The target was the retrovirus-related Pol polyprotein from transposon TNT 1-94 of Pentapetalae, possibly just one domain of it: MRQKHQGSTKVKRAQLQALRREFELLTMKEGEKVDIFLGRALSMVNKMKSNGENMEQSMVVSKILRSLTSKYNYIVCSIEESNDLSSLTLDELHGSLLVHEQRMQEQSVEEQVLKISQDESLGQGRG

The starting binder was this nanobody, numbered sequentially along its chain: QVQLVESGGGSVQAGGSLRLSCAASGSTDDIIVVGWFRQAPGKEREGVAALVVYFGRKYYANSVKGRFTVSLDNAKNTVYLQMNSLKPEDTALYYCAAGDVDSDRTAPFDDFDYWGQGTQVTVSA

Structure prediction before any mutation:
């Protein structure tokens, strides 16, 4: 029993090290929807928890904020300046990102002629 | 490594309702999106509804919005499509699909990895 648990613990630690590296490299892809990106991020968090990681919500929030594409630069700056990131929940972050995604999609669809991508360039220019 | 089996298709008159079920089995831990597609004769397969597993966000084709509802029962590993106010234009072969985390997906209807064999829905005038 103890030897199996020790062997399982060593395997879980090795798997966790690989998952931590994958999580560090995680970034939002160009054109990726917020829900899809957050799904990928949370899948990795759940795998790390299964392998013994205690991952605080603030660490996940901070990683998500650092990993978004440049289209989100203004909302990221706004969140970081106006919130205590140790208390911002994933639900609050998710809701804020969805609202901004929806607004950007409506602008992109409706204003193609007027849009030289200045708003998108400003977001991407910060990336 | 994920198997999807649809059921609940059939024939119904316009204005009627059907509920499709999709039982998933196998290694579902990496599934981040589930959904329904349909293909009418002579047309391309199109997305109908998708559900992102985390946060439960749902997406619908404009032609079914307000009439169809996708849902997931995690305890049963079963995806549902409730179809209300059915129209003859909804006649199609309906497919359940699932996408995992390793797919090159950027949007909810992109790049599904696992597919069922389909269940026929026929709506008569």
């Amino acid at each position: 029993m103890r030897q199996k648990h020790q062997g399982s613990t060593k395997v879980k630690r090795a798997q966790l090290q690989a998952l931590r590296r994958e999580f560090e490299l995680l970034t939002m892809k160009e054109g990726e929807k917020v829900d899809i990106f957050l799904g990928r991020a949370l899948s990795m968090v759940n795998k790390m928890k299964s392998n013994g990681e205690n991952m605080e919500q603030s660490m996940v929030v901070s990683k998500i904020l650092r990993s978004l594409t440049s289209k989100y630069n203004y909302i990221v700056c706004s969140i970081e300046e106006s919130n205590d990131l140790s208390s911002l929940t994933l639900d609050e972050l998710h809701g804020s990102l969805l609202v901004h995604e929806q607004r950007m999609q409506e602008q992109s669809v409706e204003e193609q002629v007027l849009k030289i991508s200045q708003d998108e360039s400003l977001g991407q220019g910060r990336g | 490594q994920v198997q999807l089996v649809e059921s609940g298709g059939g024939s119904v008159q316009a204005g009627g309702s059907l509920r499709l079920s999709c039982a998933a089995s196998g290694s579902t831990d990496d599934i981040i999106v589930v959904g329904w597609f349909r293909q009418a004769p002579g047309k391309e397969r199109e997305g109908v509804a998708a559900l992102v597993v985390y946060f439960g966000r749902k997406y619908y084709a404009n032609s079914v919005k307000g009439r169809f509802t996708v849902s997931l029962d995690n305890a049963k590993n079963t995806v549902y499509l409730q179809m209300n106010s059915l129209k003859p234009e909804d006649t199609a072969l309906y497919y359940c699909a699932a996408g995992d985390v390793d797919s090159d997906r950027t949007a909810p209807f992109d790049d599904f990895d696992y597919w069922g064999q389909g269940t026929q829905v026929t709506v008569s005038a």

All structures here came from modelling, and every effect on binding was predicted from those models rather than measured.

## Design 1: position 54

When tyrosine 54 in the binder's CDR2 loop was changed to glutamine, the predicted complex was about as tight as the starting one. Tyr54 had rested on the target's Gly39, Leu42 and Ser43 and hydrogen-bonded to Asn46. Glutamine kept only Gly39 and Leu42, and the binder's Asp104 lost its salt bridge to the target's Lys29. These polar links appeared to add little, and the start remained the current lead.

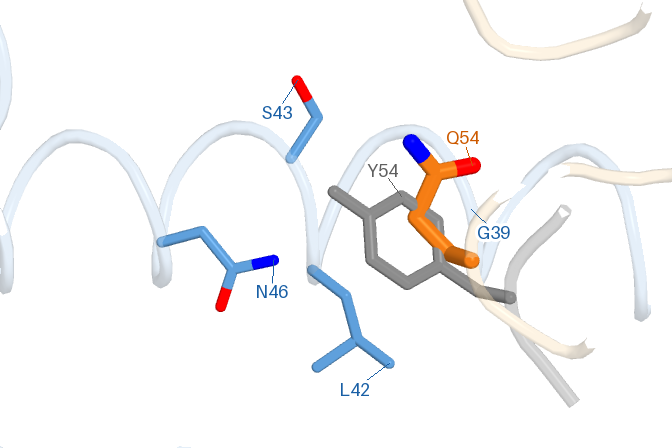
Tyrosine 54 to glutamine beside the target's Gly39, Leu42, Ser43 and Asn46, with the old side chain gray, the new one orange and target residues blue. In every panel, a dashed line is a polar contact in that particular model; a bond that most other predictions lack is treated as absent in the text.

## Design 2: positions 57, 59 and 105

Changing arginine 57 and tyrosine 59 to lysine and arginine 105 to glutamate probably loosened binding greatly. In CDR2, Arg57 had formed a salt bridge with the target's Asp35 and touched Leu98, while Tyr59 hydrogen-bonded to Asp35. In CDR3, Arg105 had lain against the target's Ile36. The variant could not be placed reliably, so the cause stayed unclear, and all three changes were dropped.

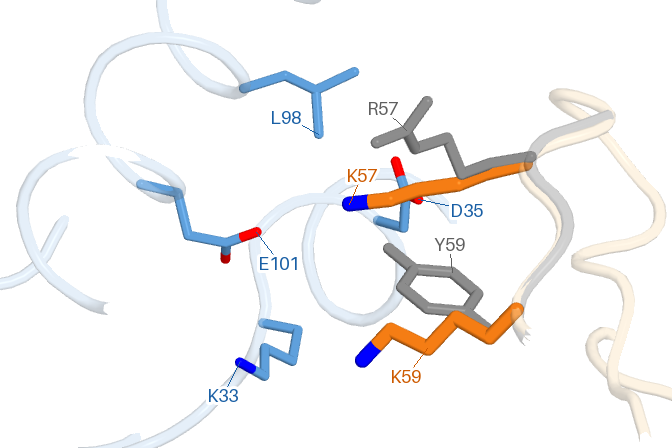
Arginine 57 and tyrosine 59 to lysine, overlaid on the earlier pose near the target's Asp35, Leu98 and Glu101.

## Design 3: positions 99 and 108

With glycine 99 changed to leucine and proline 108 to isoleucine, both in CDR3, computed affinity improved. Gly99 had made no stable contact, and Pro108 had only grazed the target's Lys33 and Ile36. Now Ile108 packed against Ile36 and Leu99 brushed it. Covering this hydrophobic side chain plausibly outweighed the contacts lost by the binder's Arg57, Asp104 and Arg105. This became the current lead.

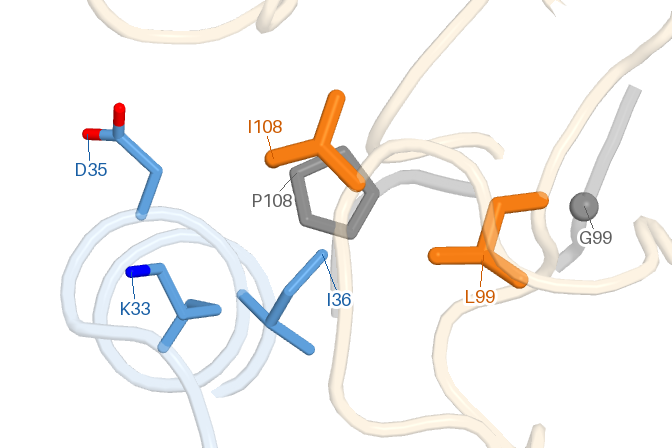
Proline 108 to isoleucine and glycine 99 to leucine, near the target's Lys33, Asp35 and Ile36.

## Design 4: position 102

Next came aspartate 102 to tyrosine in CDR3, which enhanced predicted binding. The aspartate had found no lasting partner. Tyrosine lay against the target's Glu22 and hydrogen-bonded to it and to Lys47, a role suited to a long ring whose hydroxyl can both donate and accept. The binder's Arg57 also gained contact with the target's His94, and Leu99 settled onto Ile36. Tyr102 joined the current lead.

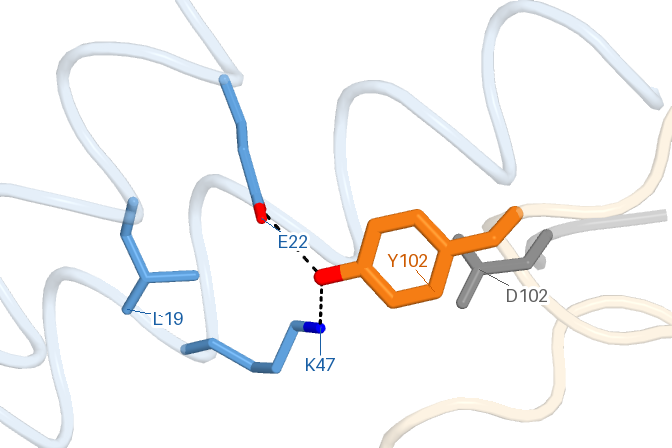
Aspartate 102 to tyrosine, with the target's Leu19, Glu22 and Lys47.

## Design 5: position 59

Taken alone, tyrosine 59 to isoleucine was expected to bind about as tightly as the current lead. The hydrogen bond to the target's Asp35 gave way to a glancing touch, and the binder's Thr106 slipped off the target's Lys29. That hydrogen bond therefore looked dispensable, though with nothing gained the tyrosine stayed.

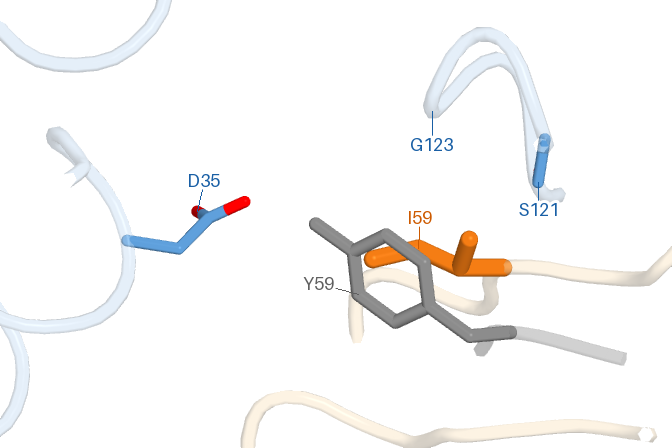
Tyrosine 59 to isoleucine, with the target's Asp35, Ser121 and Gly123.

## Design 6: positions 55, 57 and 106

After phenylalanine 55 went to leucine, arginine 57 to tyrosine and threonine 106 to aspartate, the model showed a loss in affinity. Leu55 kept the target's Leu38, Leu42 and His94, while Tyr57 kept His94 and Leu98 but gave up the Asp35 salt bridge. In CDR3, Asp106 held its backbone bond to the target's Lys33 but traded Lys29 for Gly31. Its negative charge beside the target's Glu32 may have hurt, although no single change could be blamed. None was kept.

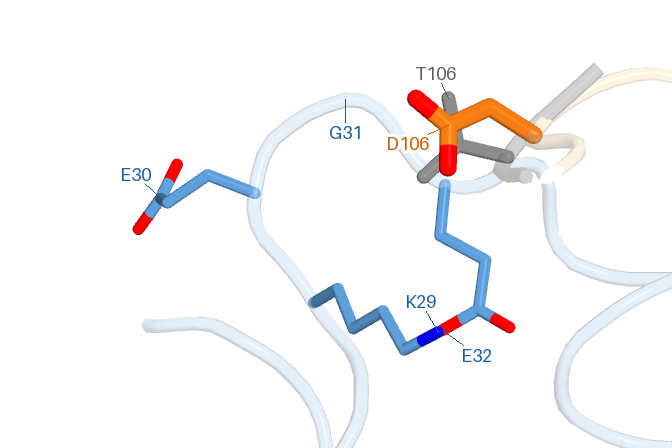
Threonine 106 to aspartate beside the target's Lys29, Glu30, Gly31 and Glu32.

## Design 7: position 52

When valine 52 in CDR2 became histidine, the predicted complex was far weaker. Like valine, histidine sat against the target's Asp35, and it even added a hydrogen bond to that residue's backbone. However, the binder's Arg57, Leu99 and Thr106 lost their contacts with the target's His94, Ile36 and Lys29, respectively. The ring was probably too bulky here and unsettled the surrounding fit. Valine stayed.

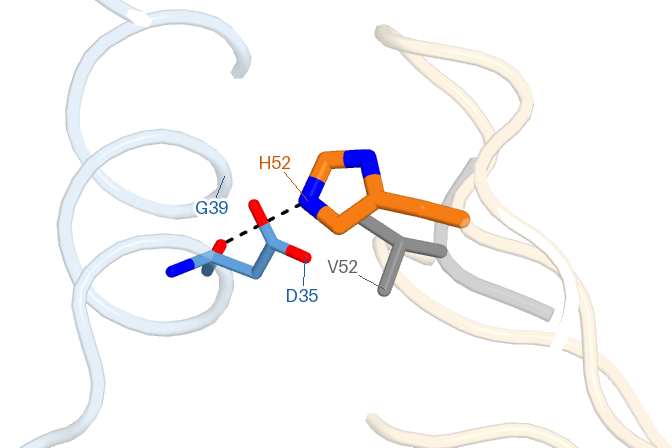
Valine 52 to histidine, with the target's Asp35 and Gly39.

## Design 8: position 108

Returning isoleucine 108 to proline probably made binding looser than in the current lead. Proline still met the target's Ile36, but the binder's Leu99 no longer did. This reversal suggested that Ile108 had contributed to the earlier gain, perhaps because a larger, branched side chain completes the hydrophobic cluster better. Isoleucine was retained.

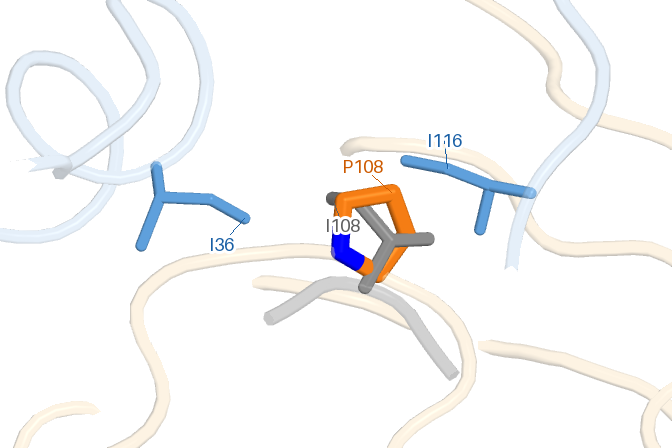
Isoleucine 108 to proline near the target's Ile36 and Ile116, with the old binder overlaid on the new pose.

## Design 9: positions 32, 52 and 104

In silico, changing isoleucine 32 to aspartate, valine 52 to arginine and aspartate 104 to glutamate sent affinity down sharply. Ile32 in CDR1 had covered the target's Gly39 and Arg40, Val52 had met Asp35, and Asp104 had only skimmed Lys29. No trustworthy pose emerged. Burying a charge at 32 or crowding position 52 were plausible causes, but they could not be separated. The current lead stood.

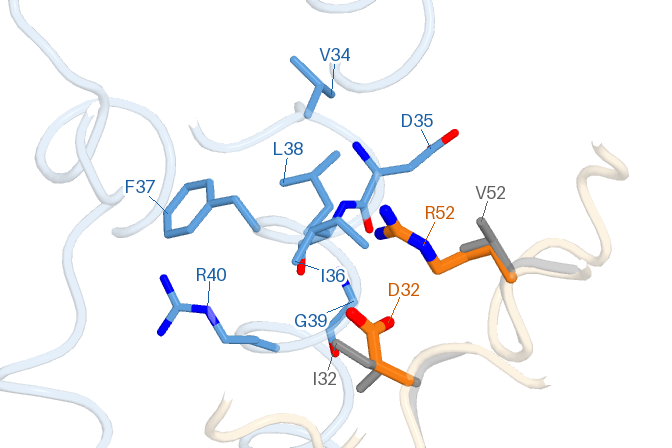
Isoleucine 32 to aspartate and valine 52 to arginine, overlaid on the earlier pose along the target's Val34 to Arg40.

## Design 10: position 30

Aspartate 30 to glutamate, in CDR1, left predicted binding essentially unaffected. Both acids formed a salt bridge with the target's Lys47, and the longer glutamate also leaned against it. A flexible lysine could presumably accommodate either length. Asp30 remained.

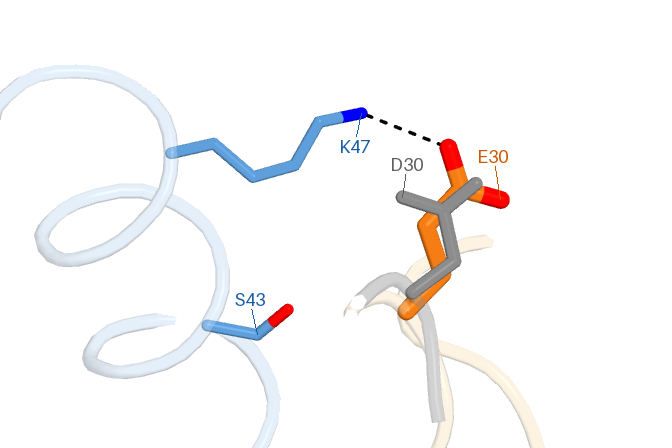
Aspartate 30 to glutamate, with the target's Ser43 and Lys47.

## Design 11: positions 29 and 99

The variant pairing aspartate 29 to glutamine with leucine 99 to phenylalanine was expected to bind about as tightly as the current lead. In CDR1, a backbone hydrogen bond to the target's Ser43 faded to a light touch. Phe99 took over leucine's contact with the target's Ile36, suggesting room for another hydrophobic shape, although opposing effects could have cancelled. Neither change was adopted.

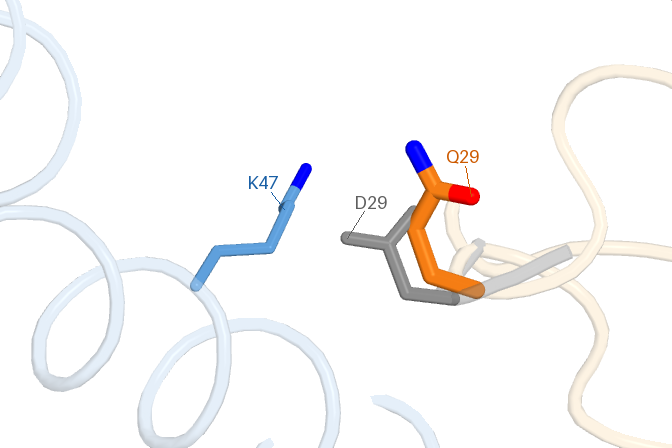
Aspartate 29 to glutamine near the target's Lys47.

## Design 12: position 55

After phenylalanine 55 was changed to serine, the binder showed a loss in predicted affinity. The ring had covered a largely hydrophobic patch formed by the target's Leu38, Leu42 and His94. Small, polar serine only brushed His94 and Asp35, and the binder's Leu99 also left the target's Ile36. Uncovering the leucines was the likely cost, and phenylalanine stayed.

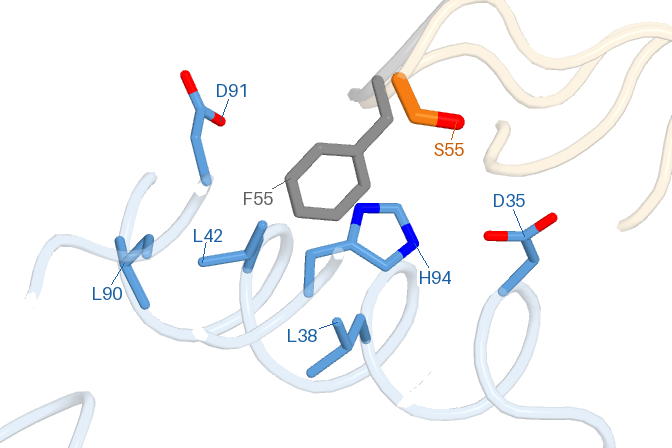
Phenylalanine 55 to serine, with the target's Asp35, Leu38, Leu42, Leu90 and His94.

## Design 13: position 106

When threonine 106 became serine, the modelled complex was weaker. Serine preserved the backbone bond to the target's Lys33 and the contact with Glu32 but lost Lys29, while the binder's Arg57 left the target's His94. Threonine's extra methyl group may have improved packing or steadied the loop. The Lys29 contact alone was an incomplete explanation, since design 5 had lost it at no evident cost. Thr106 was kept.

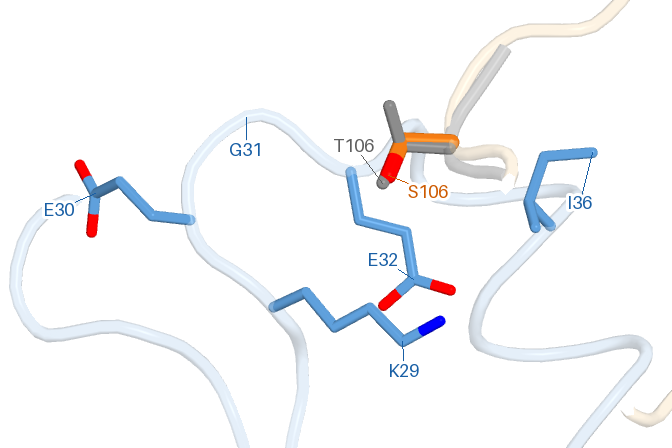
Threonine 106 to serine, with the target's Lys29, Gly31, Glu32 and Ile36.

## Design 14: position 108

Isoleucine 108 to leucine was probably indistinguishable from the current lead in binding. Both side chains nestled against the target's Ile36. Considered alongside proline, this suggested that hydrophobic bulk mattered more than the exact branching. Ile108 stayed.

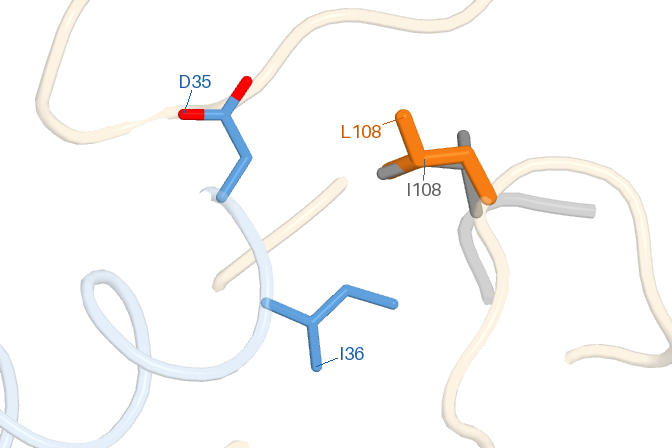
Isoleucine 108 to leucine, with the target's Asp35 and Ile36.

## Design 15: position 52

With valine 52 changed to proline, computed affinity was on par with the current lead. Proline kept the contact with the target's Asp35 and, being compact, apparently fitted where histidine had not. The binder's Arg57 lost both its Asp35 salt bridge and its His94 contact, so neither seemed essential. The change was not carried forward.

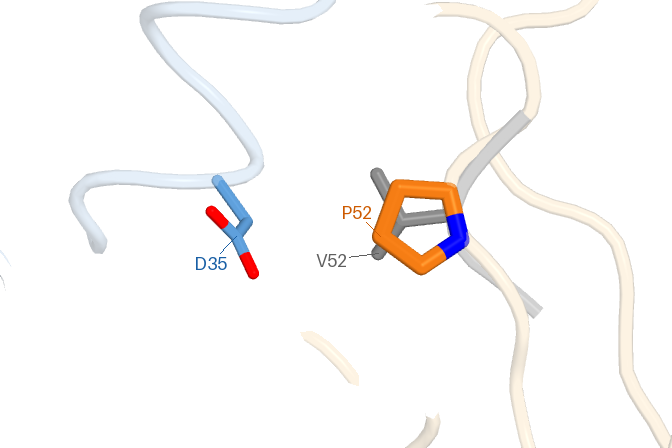
Valine 52 to proline beside the target's Asp35.

## Design 16: positions 33, 99 and 104

Here valine 33, leucine 99 and aspartate 104 were each changed to isoleucine, and predicted binding was diminished. Ile33 in CDR1 pressed more closely on the target's Ile36, while Ile99 drew back from it. Ile104 spread over the target's Lys29, Glu32 and Arg40. The binder's Ile32 and Arg105 gained contacts, whereas Arg57, Ser103 and Thr106 lost some. A hydrophobic side chain among charged groups may have been a poor match, but the changes were not tested separately. All were discarded.

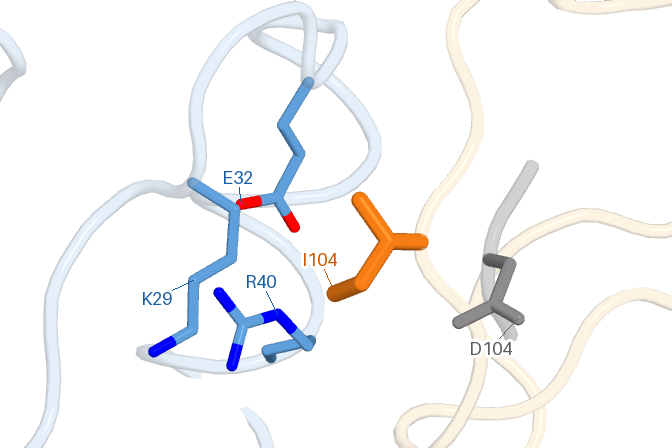
Aspartate 104 to isoleucine among the target's Lys29, Glu32 and Arg40, with the old binder overlaid on the new pose.

## Design 17: position 101

On its own, valine 101 to alanine in CDR3 was expected to bind more tightly than the current lead. Valine had touched the target's Arg40 and Ser43, while alanine kept only Arg40. The binder's Asp30 now hydrogen-bonded to Ser43, so the smaller side chain may have cleared room for a polar partner. Although Leu99 lost its hold on the target's Ile36, this design became the current lead.

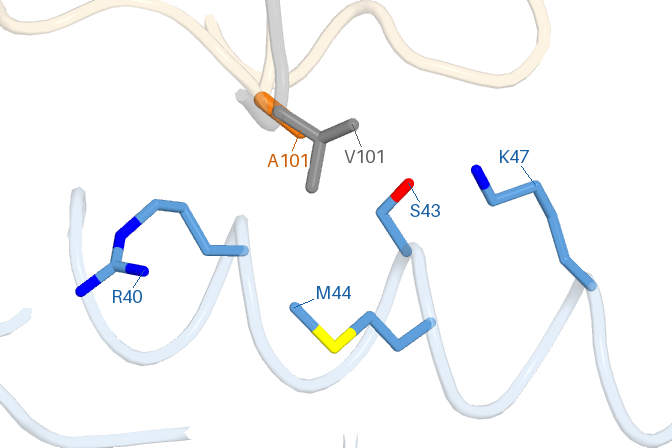
Valine 101 to alanine, with the target's Arg40, Ser43, Met44 and Lys47.

## Design 18: positions 52, 105 and 112

After valine 52 went to alanine, arginine 105 to serine and phenylalanine 112 to histidine, the model showed a gain in affinity. Ala52 still met the target's Asp35. In CDR3, Ser105 only grazed the target's Ile36, as arginine had, and neither residue at 112 made a stable contact. The binder's Phe55 newly reached the target's Leu90. A smaller residue at 52 may have let CDR2 sit closer, but the credit could not be divided. All three changes were kept.

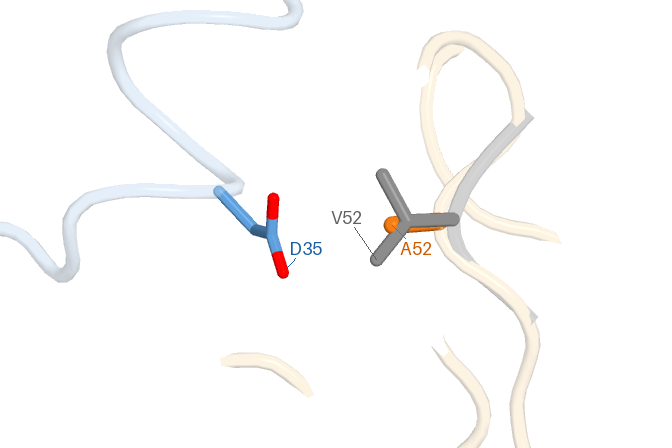
Valine 52 to alanine beside the target's Asp35.

## What this target wants

Design 18 was the best overall, with a confidently modelled interface and far stronger predicted binding than the start. It carried Ala52, Leu99, Ala101, Tyr102, Ser105, Ile108 and His112.

Final sequence: QVQLVESGGGSVQAGGSLRLSCAASGSTDDIIVVGWFRQAPGKEREGVAALAVYFGRKYYANSVKGRFTVSLDNAKNTVYLQMNSLKPEDTALYYCAALDAYSDSTAIFDDHDYWGQGTQVTVSA

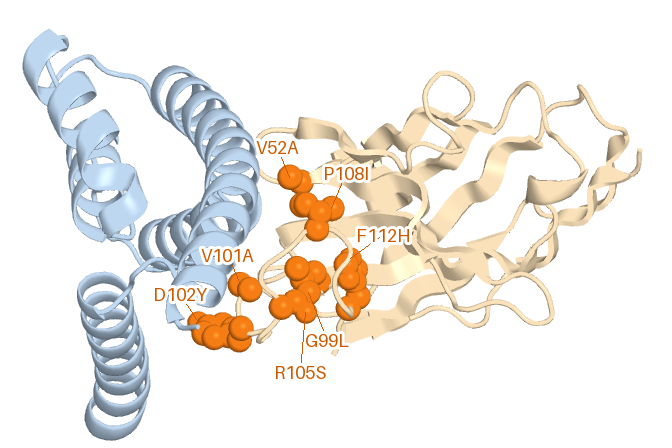
The final complex, with the target pale blue, the binder pale orange and side chains that differ from the start as orange spheres.

The predictions favored hydrophobic cover at two sites. Binder position 55 suited a large nonpolar side chain, with phenylalanine spanning the target's Leu38, Leu42, Leu90 and His94. Position 108 suited isoleucine or leucine against the target's Ile36, which the binder's Ile32 also touched.

At the polar edges, they favored tyrosine at binder position 102 for the target's Glu22 and Lys47, and threonine at 106 along the target's Glu32 and Lys33. Either acid at binder position 30 paired with Lys47. Compact residues did best at 52, facing the target's Asp35, and at 101, facing Arg40. The side-chain hydrogen bonds of the binder's Tyr54 and Tyr59 and the Arg57 salt bridge appeared expendable.

The models argued against bulk at binder position 52, serine at 55 or 106, and proline at 108. More tentatively, since these came only in combinations, they disfavored aspartate at 32 or 106 and isoleucine at 104.